Researcher: How does a binder grip a site where greasy helix side chains lie among polar groups and acidic loops? The target is the reactive intermediate/imine deaminase of Enterococcus villorum, and the binder is a nanobody, numbered sequentially along its chain.

Target: MFNHKLYMKFIMYVGDFIFVLGQLPVDPTTGEICSDDINAQTSPIMINISQLLGELELTMDDAVKTTCFLTDMNNYESFNQVYALYFSDRFPEKSAFQVVALLKGELVEIEWIFAKK

Starting nanobody: EVQLVESGGGLVQAGGSLRLSCAASGRTSSIIFVGWFRQAPGKERTFVARINWSDGSTYYADSVKGRFTISRDNAKNTVYLQMNSLKPEDTAIYYCAALAYESPYWAKLYWGQGTQVTVSS

The two are predicted to dock like this:
């Protein structure tokens, strides 16, 4: 039930790096953004990437870069309150940007780069 | 629906210790993480520590590592933050937070009311 590859089907390996398609805060059972709350949107992104990492035998400690797109930088603190909970050894390098809009009307989207050990 | 009630804040001299408690109630089986955040006057609310509800693994901000210990009493659904070697810069309102599933695909962040910790120099 929770393995919805439609949202996570594109991974590219380049040398020691693993590039993952920008992760959207969608409910995989409906395909929709189900909340206008930044914390409720951040959580499915983090849940979905954690499932992918389990399949790849990687952990959040293998993350080397995140790029975080927010439609309102005033949401950054609330976004980070969820985001930070998922790391255990160190944080990846993070860039956070305010954008005008995101494709599905979401408040947040995250691109990920991991590195093989 | 998770409710969190903090206790244990107070005034303490530098070098002293305090133990904060966070009692969780409601749908506690849906909790993923419980953490502590703190907010000094005029500053952002920042991460302090968290414990993974299922496996008990812990993680600490660099500023508190080695001085603070987060732990859980499974029998009481209570999380503790043992704060040792306190410094004036630890002065803040400390908030307990729980990230809990609302569905298999969504989680919501629940907050306690906060408890004041004041470390005098």
């Amino acid at each position: 039930m929770f393995n919805h590859k439609l949202y996570m089907k594109f991974i590219m390996y380049v040398g020691d790096f693993i590039f993952v398609l920008g992760q959207l805060p969608v409910d995989p059972t409906t395909g929709e953004i189900c909340s206008d709350d930044i914390n409720a949107q951040t959580s499915p992104i983090m849940i979905n990437i954690s499932q992918l990492l389990g399949e790849l035998e990687l952990t959040m400690d293998d993350a080397v870069k995140t790029t975080c797109f927010l439609t309102d930088m005033n949401n950054y603190e609330s976004f980070n309150q969820v985001y930070a909970l998922y790391f255990s050894d160190r944080f990846p390098e993070k860039s956070a940007f305010q954008v005008v809009a995101l494709l599905k009307g979401e408040l947040v989207e995250i691109e990920w780069i991991f590195a093989k050990k | 629906e998770v409710q969190l009630v903090e206790s244990g804040g107070g005034l303490v001299q530098a070098g002293g210790s305090l133990r904060l408690s966070c009692a969780a109630s409601g749908r506690t089986s849906s909790i993923i993480f419980v953490g502590w955040f703190r907010q000094a006057p005029g500053k952002e609310r920042t991460f302090v520590a968290r414990i993974n509800w299922s496996d008990g693994s812990t993680y600490y901000a660099d500023s508190v590592k080695g001085r603070f210990t987060i732990s859980r009493d499974n029998a009481k659904n209570t999380v503790y933050l043992q704060m040792n070697s306190l410094k004036p810069e630890d002065t803040a309102i400390y908030y307990c937070a729980a990230l809990a599933y609302e569905s298999p695909y969504w989680a919501k962040l629940y907050w306690g009311q906060g408890t004041q910790v004041t470390v005098s120099s």

Modeller: It has to cover the nonpolar surface without stranding polar groups away from water. All structures and binding changes here are computed, and none is confirmed by measurement. Each round makes a substitution in the parent sequence, meaning the best design so far.

Researcher: I'm deciding whether to order L109E, in CDR3. Does it bind better or worse than the parent sequence?

Modeller: Much worse, by prediction. The binder's Leu109 rests against target Asn39, Gln81 and Val82, whereas the glutamate variant finds no reliable pose. Partly burying a charge beside valine probably costs too much.

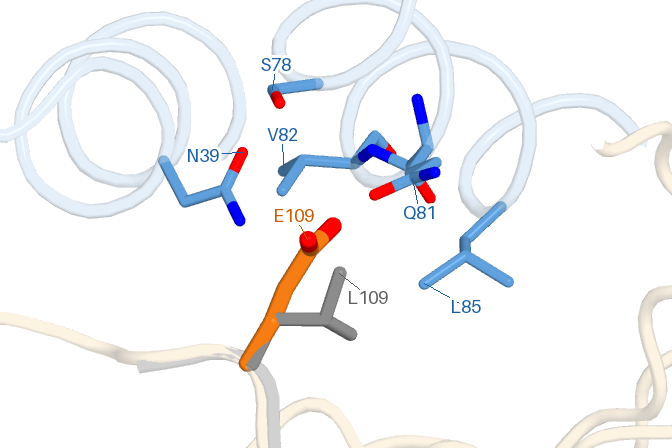
L109E overlaid on the parent's pose near target Asn39, Gln81 and Val82, with the old side chain gray, the new one orange and target residues blue. Here and below, any dashes link polar atoms that lie close in one sampled model; only those that persist from model to model count as bonds in the text.

Researcher: Would L109Q bind weaker or stronger?

Modeller: Far weaker, most likely. Glutamine is neutral, yet this variant also lacks a dependable binding mode. Charge alone therefore cannot explain the previous round, and I infer that leucine's compact, nonpolar shape matters.

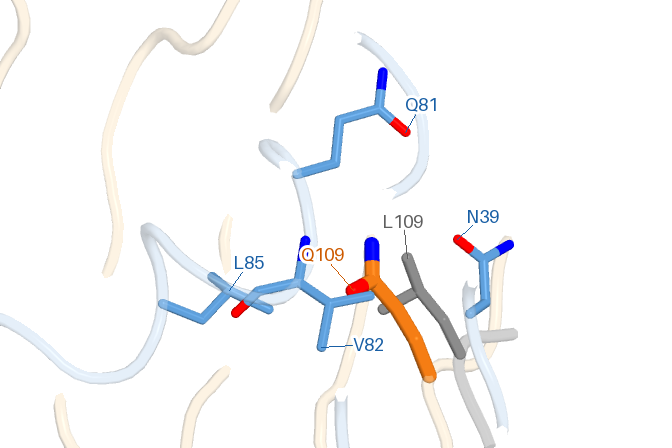
L109Q with target Asn39, Gln81 and Val82.

Researcher: Does Y105D, also in CDR3, disrupt association?

Modeller: Yes, severe disruption is predicted. The binder's Tyr105 lies on target Pro28 and Thr29, and aspartate leaves the docking uncertain. It removes a broad ring and may bring negative charge close to target Asp27.

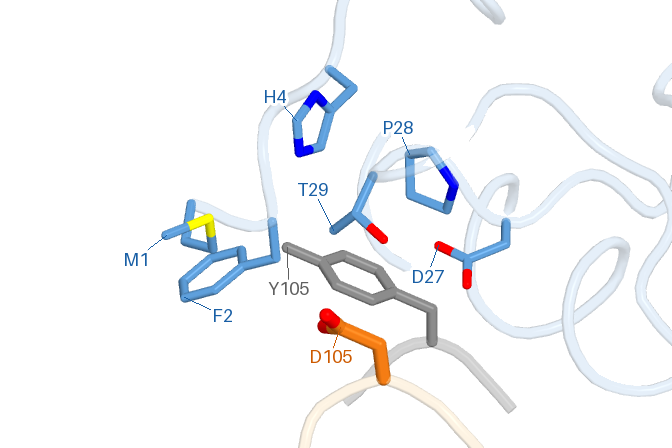
Y105D overlaid on the parent's pose near target Asp27, Pro28 and Thr29.

Researcher: Would Y105I bind less well?

Modeller: Yes, less well in the model, though it still docks. Isoleucine keeps target Pro28 and trades Thr29 for Asp27, while binder Leu109 loses target Asn39. Hydrophobic bulk seems only a partial replacement for a flat ring against proline.

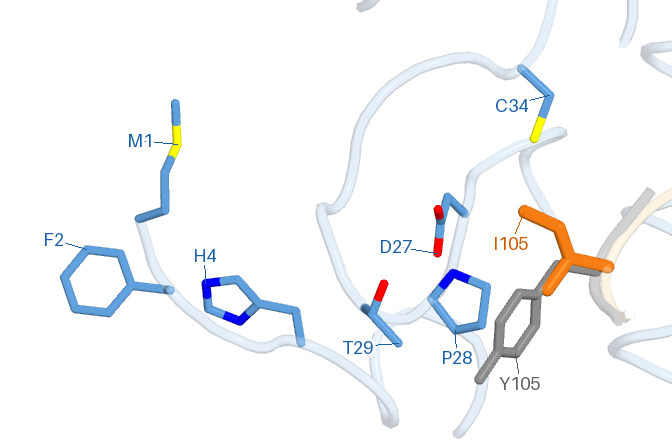
Y105I with target Asp27, Pro28 and Thr29.

Researcher: Suppose I order A107D. Better or worse?

Modeller: Worse; predicted binding drops sharply. Ala107 in CDR3 hydrogen-bonds through its backbone to target Ser43, and the variant has no credible pose. With the main chain so near the target helix, there may be little room for a larger, charged group.

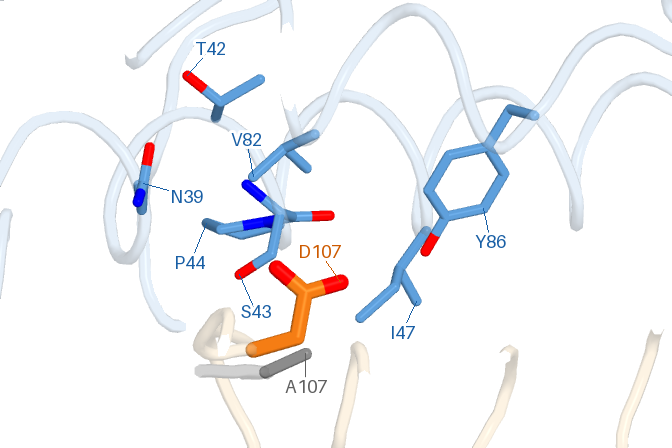
A107D overlaid on the parent's pose near target Ser43 and Pro44.

Researcher: Is F33Y, in CDR1, weaker or stronger?

Modeller: Much weaker, the prediction says. The binder's Phe33 contacts target Leu85 and Tyr86, but with tyrosine no arrangement is convincing. The only addition is a hydroxyl, which may crowd the contact or be buried without a partner.

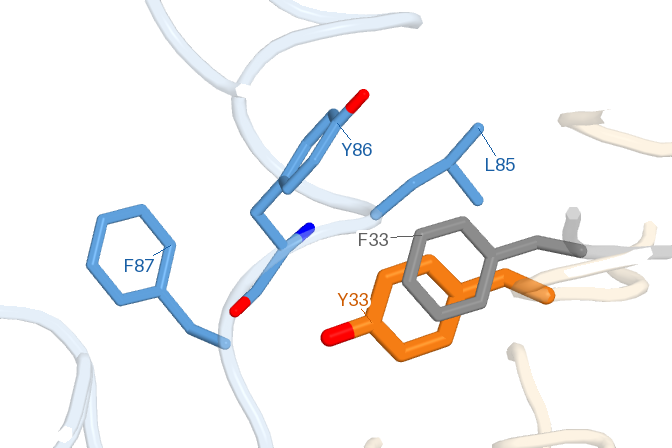
F33Y with target Leu85 and Tyr86.

Researcher: Does R50Y, in CDR2, disrupt the complex?

Modeller: Yes, badly, as modelled. The binder's Arg50 leans on target Leu85 and hydrogen-bonds to the backbone of Leu85 and Phe87, where a helix ends. Tyrosine yields no trustworthy pose, plausibly because it cannot match arginine's reach and spread of hydrogen-bond donors.

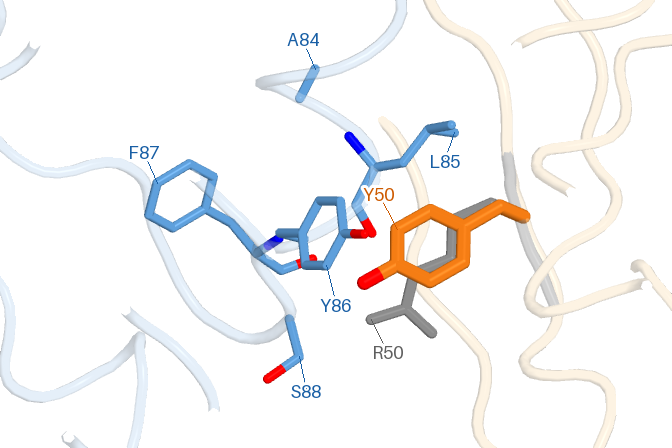
R50Y overlaid on the parent's pose near target Leu85 and Phe87.

Researcher: Would L99I, in CDR3, bind less well?

Modeller: Yes, far less well is the expectation. The binder's Leu99 nestles against target Val82, Leu85 and Tyr86, while its isomer gives no settled complex. Isoleucine is similarly greasy but branches nearer the backbone, suggesting that this patch selects for shape.

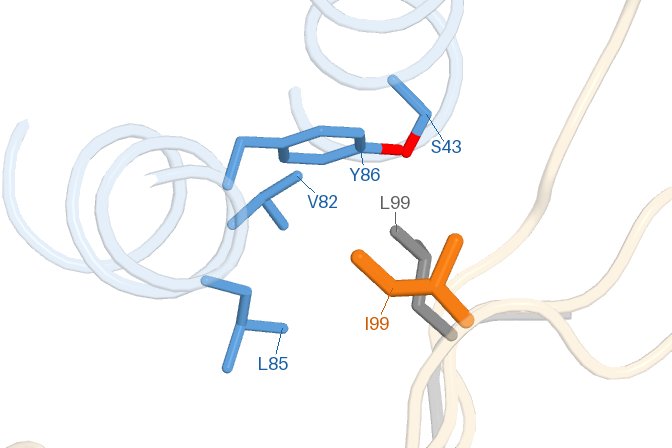
L99I with target Val82, Leu85 and Tyr86.

Researcher: If I order P104Y, in CDR3, do I get better or worse binding?

Modeller: Better; predicted binding improves. The binder's Pro104 only grazes target Ile47, whereas Tyr104 hydrogen-bonds to target Asp27 and Thr29 and lies against Pro28 and Thr29. A ring with a polar tip seems well matched to this mixed loop. Binder Arg50 also gains target Ser88, although binder Leu109 loses target Asn39. P104Y joins the parent sequence.

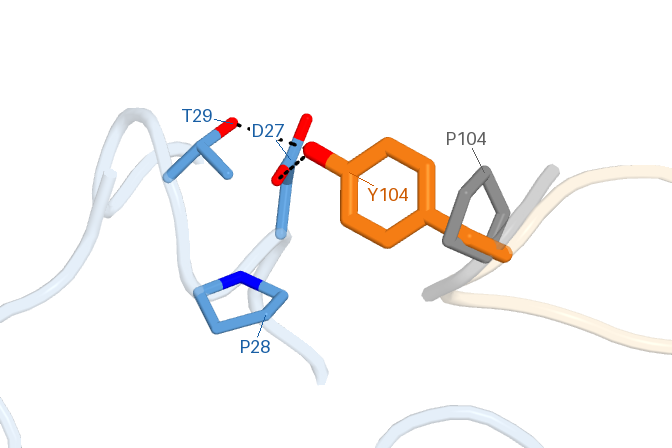
P104Y with target Asp27, Pro28 and Thr29.

Researcher: On that new parent, would Y105S be weaker or stronger?

Modeller: Far weaker, most likely. The binder's Tyr105 now covers target Asp27, Pro28 and Cys34, and serine leaves the pose unresolved. Alongside aspartate and isoleucine, this suggests that the ring's broad surface is needed even with a tyrosine next door.

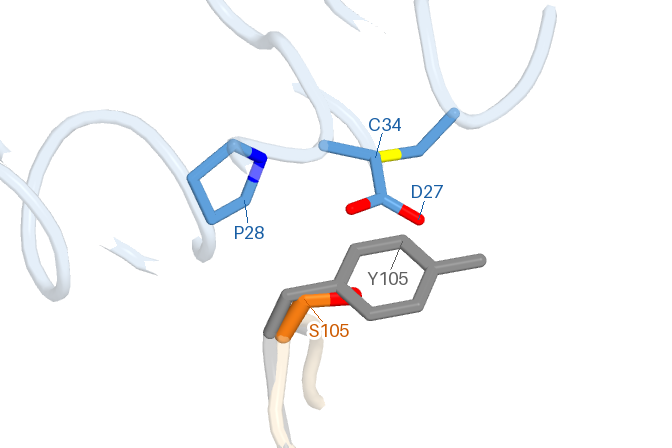
Y105S with target Asp27, Pro28 and Cys34.

Researcher: Does L99I disrupt association with Tyr104 in place?

Modeller: Yes, the computed disruption is again severe. The binder's Leu99 still meets target Val82, Leu85 and Tyr86, and isoleucine still gives no reliable docking. The added loop contacts apparently cannot offset a poor fit here.

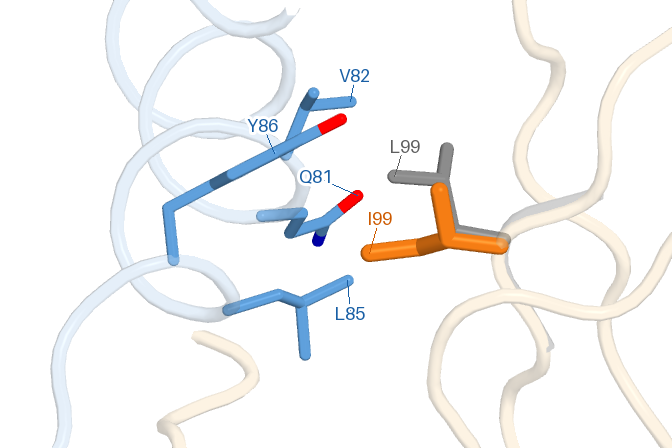
L99I overlaid on the parent's pose near target Val82, Leu85 and Tyr86.

Researcher: Would Y59N, in CDR2, bind less well?

Modeller: No, it is predicted to bind better. The binder's Tyr59 touches target Phe87, Ser88, Asp89 and Phe91. Asparagine gives up Asp89, keeps the others and hydrogen-bonds to the Phe87 backbone, so a short amide may suit this loop more closely.

Elsewhere, binder Phe47 gains target Ala84 and Phe91, binder Arg45 loses its backbone hydrogen bond to target Glu77, and binder Leu109 loses target Val82. The benefit could partly reflect that wider resettling. Y59N is carried forward alongside P104Y.

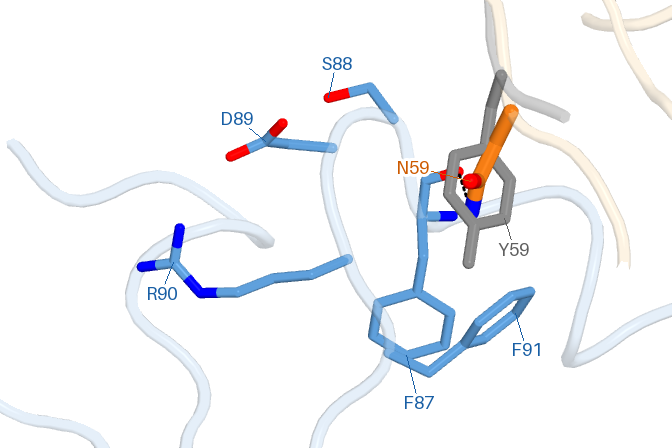
Y59N with target Phe87, Ser88, Asp89 and Phe91.

Researcher: I'm weighing an order for L109Y. Better or worse than this parent?

Modeller: Much worse, by prediction. The binder's Leu109 now touches only target Gln81, yet tyrosine produces no convincing complex. That sparse contact doesn't explain the sensitivity; perhaps leucine also supports the fold of CDR3.

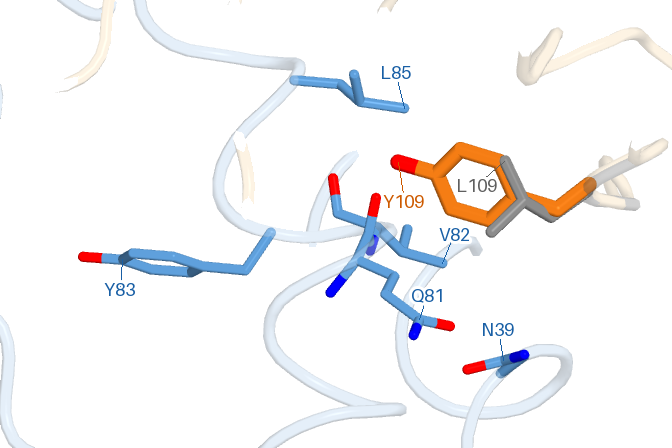
L109Y overlaid on the parent's pose near target Gln81 and Val82.

Researcher: Would R50F come out weaker or stronger?

Modeller: Far weaker, in all likelihood, with no dependable pose. Phenylalanine might cover target Leu85 and Ser88 as binder Arg50 does, but its ring cannot replace the hydrogen bonds to the target's Leu85 and Phe87 backbone.

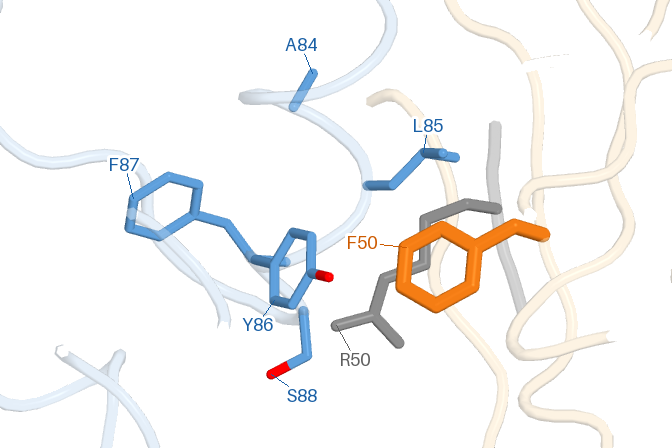
R50F with target Leu85, Phe87 and Ser88.

Researcher: Does L99K disrupt association?

Modeller: Yes, the model predicts heavy disruption and cannot place the binder with confidence. Lysine would put a charge where leucine meets target Val82, Leu85 and Tyr86, probably shedding water with no acidic partner to compensate.

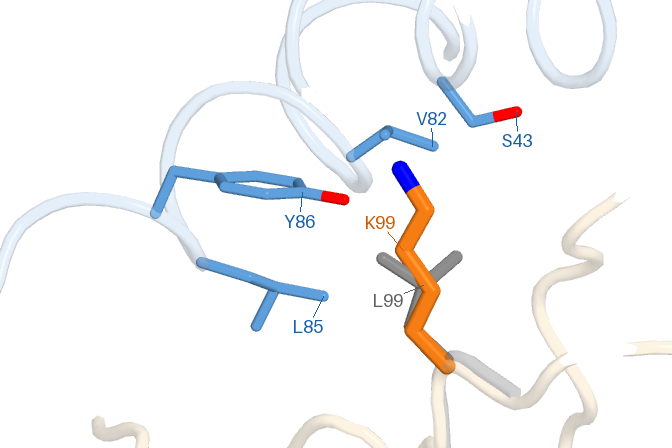
L99K overlaid on the parent's pose near target Val82, Leu85 and Tyr86.

Researcher: Would L99F bind less well?

Modeller: Yes, much less well, as computed, with no well-defined pose. Phenylalanine is nonpolar but may be too large for leucine's space among target Val82, Leu85 and Tyr86. As with isoleucine, hydrophobicity alone appears insufficient.

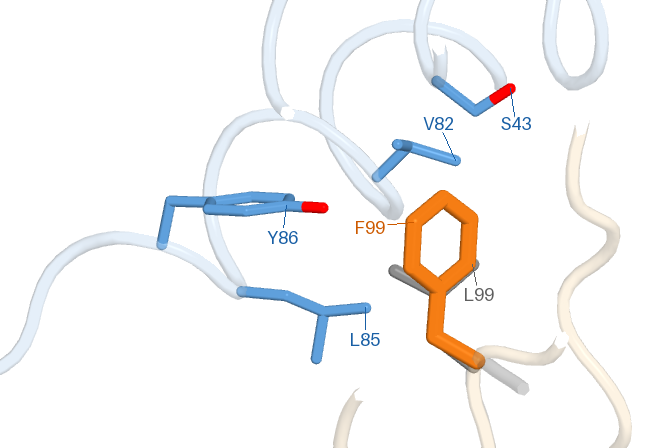
L99F with target Val82, Leu85 and Tyr86.

Researcher: Should I order G35Y, at the edge of CDR1? Does it bind better or worse?

Modeller: Worse; expected binding falls steeply. The binder's Gly35 just brushes target Leu85, and tyrosine leaves no credible docking. The absence of a side chain may be what gives Leu85 room.

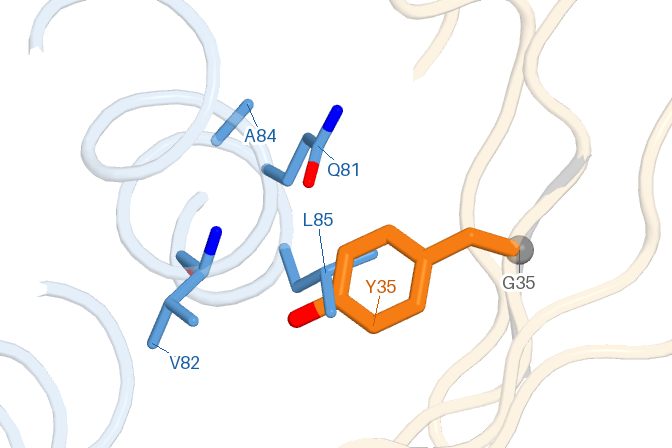
G35Y overlaid on the parent's pose near target Ala84 and Leu85.

Researcher: And G35V, weaker or stronger?

Modeller: Far weaker, most likely, again without a reliable pose. Even valine may crowd target Leu85 or the binder's own surrounding side chains. A faint contact need not mean there is space to fill.

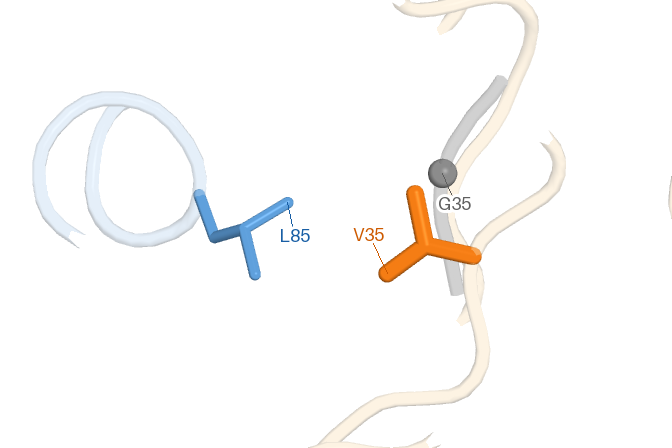
G35V with target Leu85.

Researcher: Does R50M disrupt association?

Modeller: Yes, strongly, by prediction, and the binding mode becomes uncertain. Methionine mimics arginine's flexible stem but cannot donate hydrogen bonds to the target's Leu85 and Phe87 backbone. Together with tyrosine and phenylalanine, it points to the charged guanidinium tip as the important part.

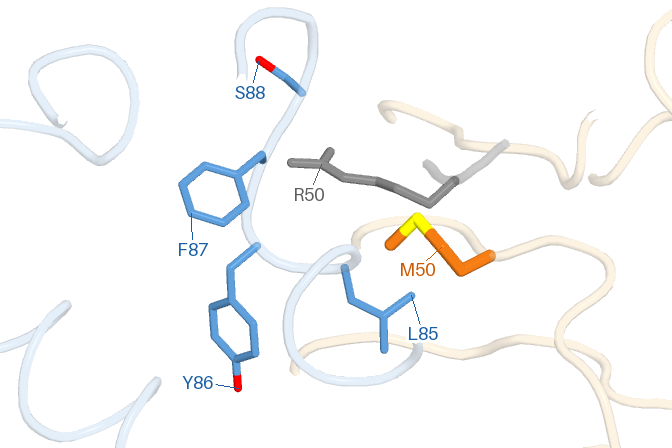
R50M with target Leu85, Phe87 and Ser88.

Researcher: Which design comes out best overall?

Modeller: The one carrying P104Y and Y59N. It is predicted to bind far better than the starting nanobody, with a confidently modelled interface.

Its sequence: EVQLVESGGGLVQAGGSLRLSCAASGRTSSIIFVGWFRQAPGKERTFVARINWSDGSTNYADSVKGRFTISRDNAKNTVYLQMNSLKPEDTAIYYCAALAYESYYWAKLYWGQGTQVTVSS

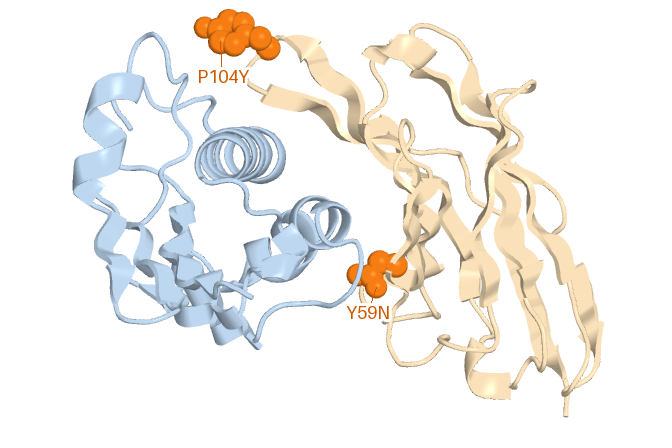
The whole final complex, with the target pale blue, the binder pale orange and the side chains changed by P104Y and Y59N as orange spheres.

Researcher: So what does this target want from a binder?

Modeller: The predictions favor a closely fitted nonpolar surface around target Val82, Leu85 and Tyr86, made by binder Leu99 and Phe33, with Gly35 apparently leaving room. Beside it, they favor hydrogen-bond donors for the exposed target backbone: binder Arg50 for Leu85 and Phe87, and a short amide, Asn59, for Phe87.

The target loop from Asp27 to Thr29 is best served by aromatic rings, with binder Tyr104 supplying hydrogen bonds and Tyr105 broad packing. Binder Leu109 is best kept near target Gln81, and the small Ala107 where its backbone meets target Ser43. Binder Glu44 ends up near the like-charged target Glu77, a possible liability that no round tests.

The predictions argue against charge at binder positions 99, 105, 107 and 109, added bulk at 35, and loss of the guanidinium at 50. They also warn against assuming that conservative swaps are safe, since even F33Y and L99I carry large computed penalties.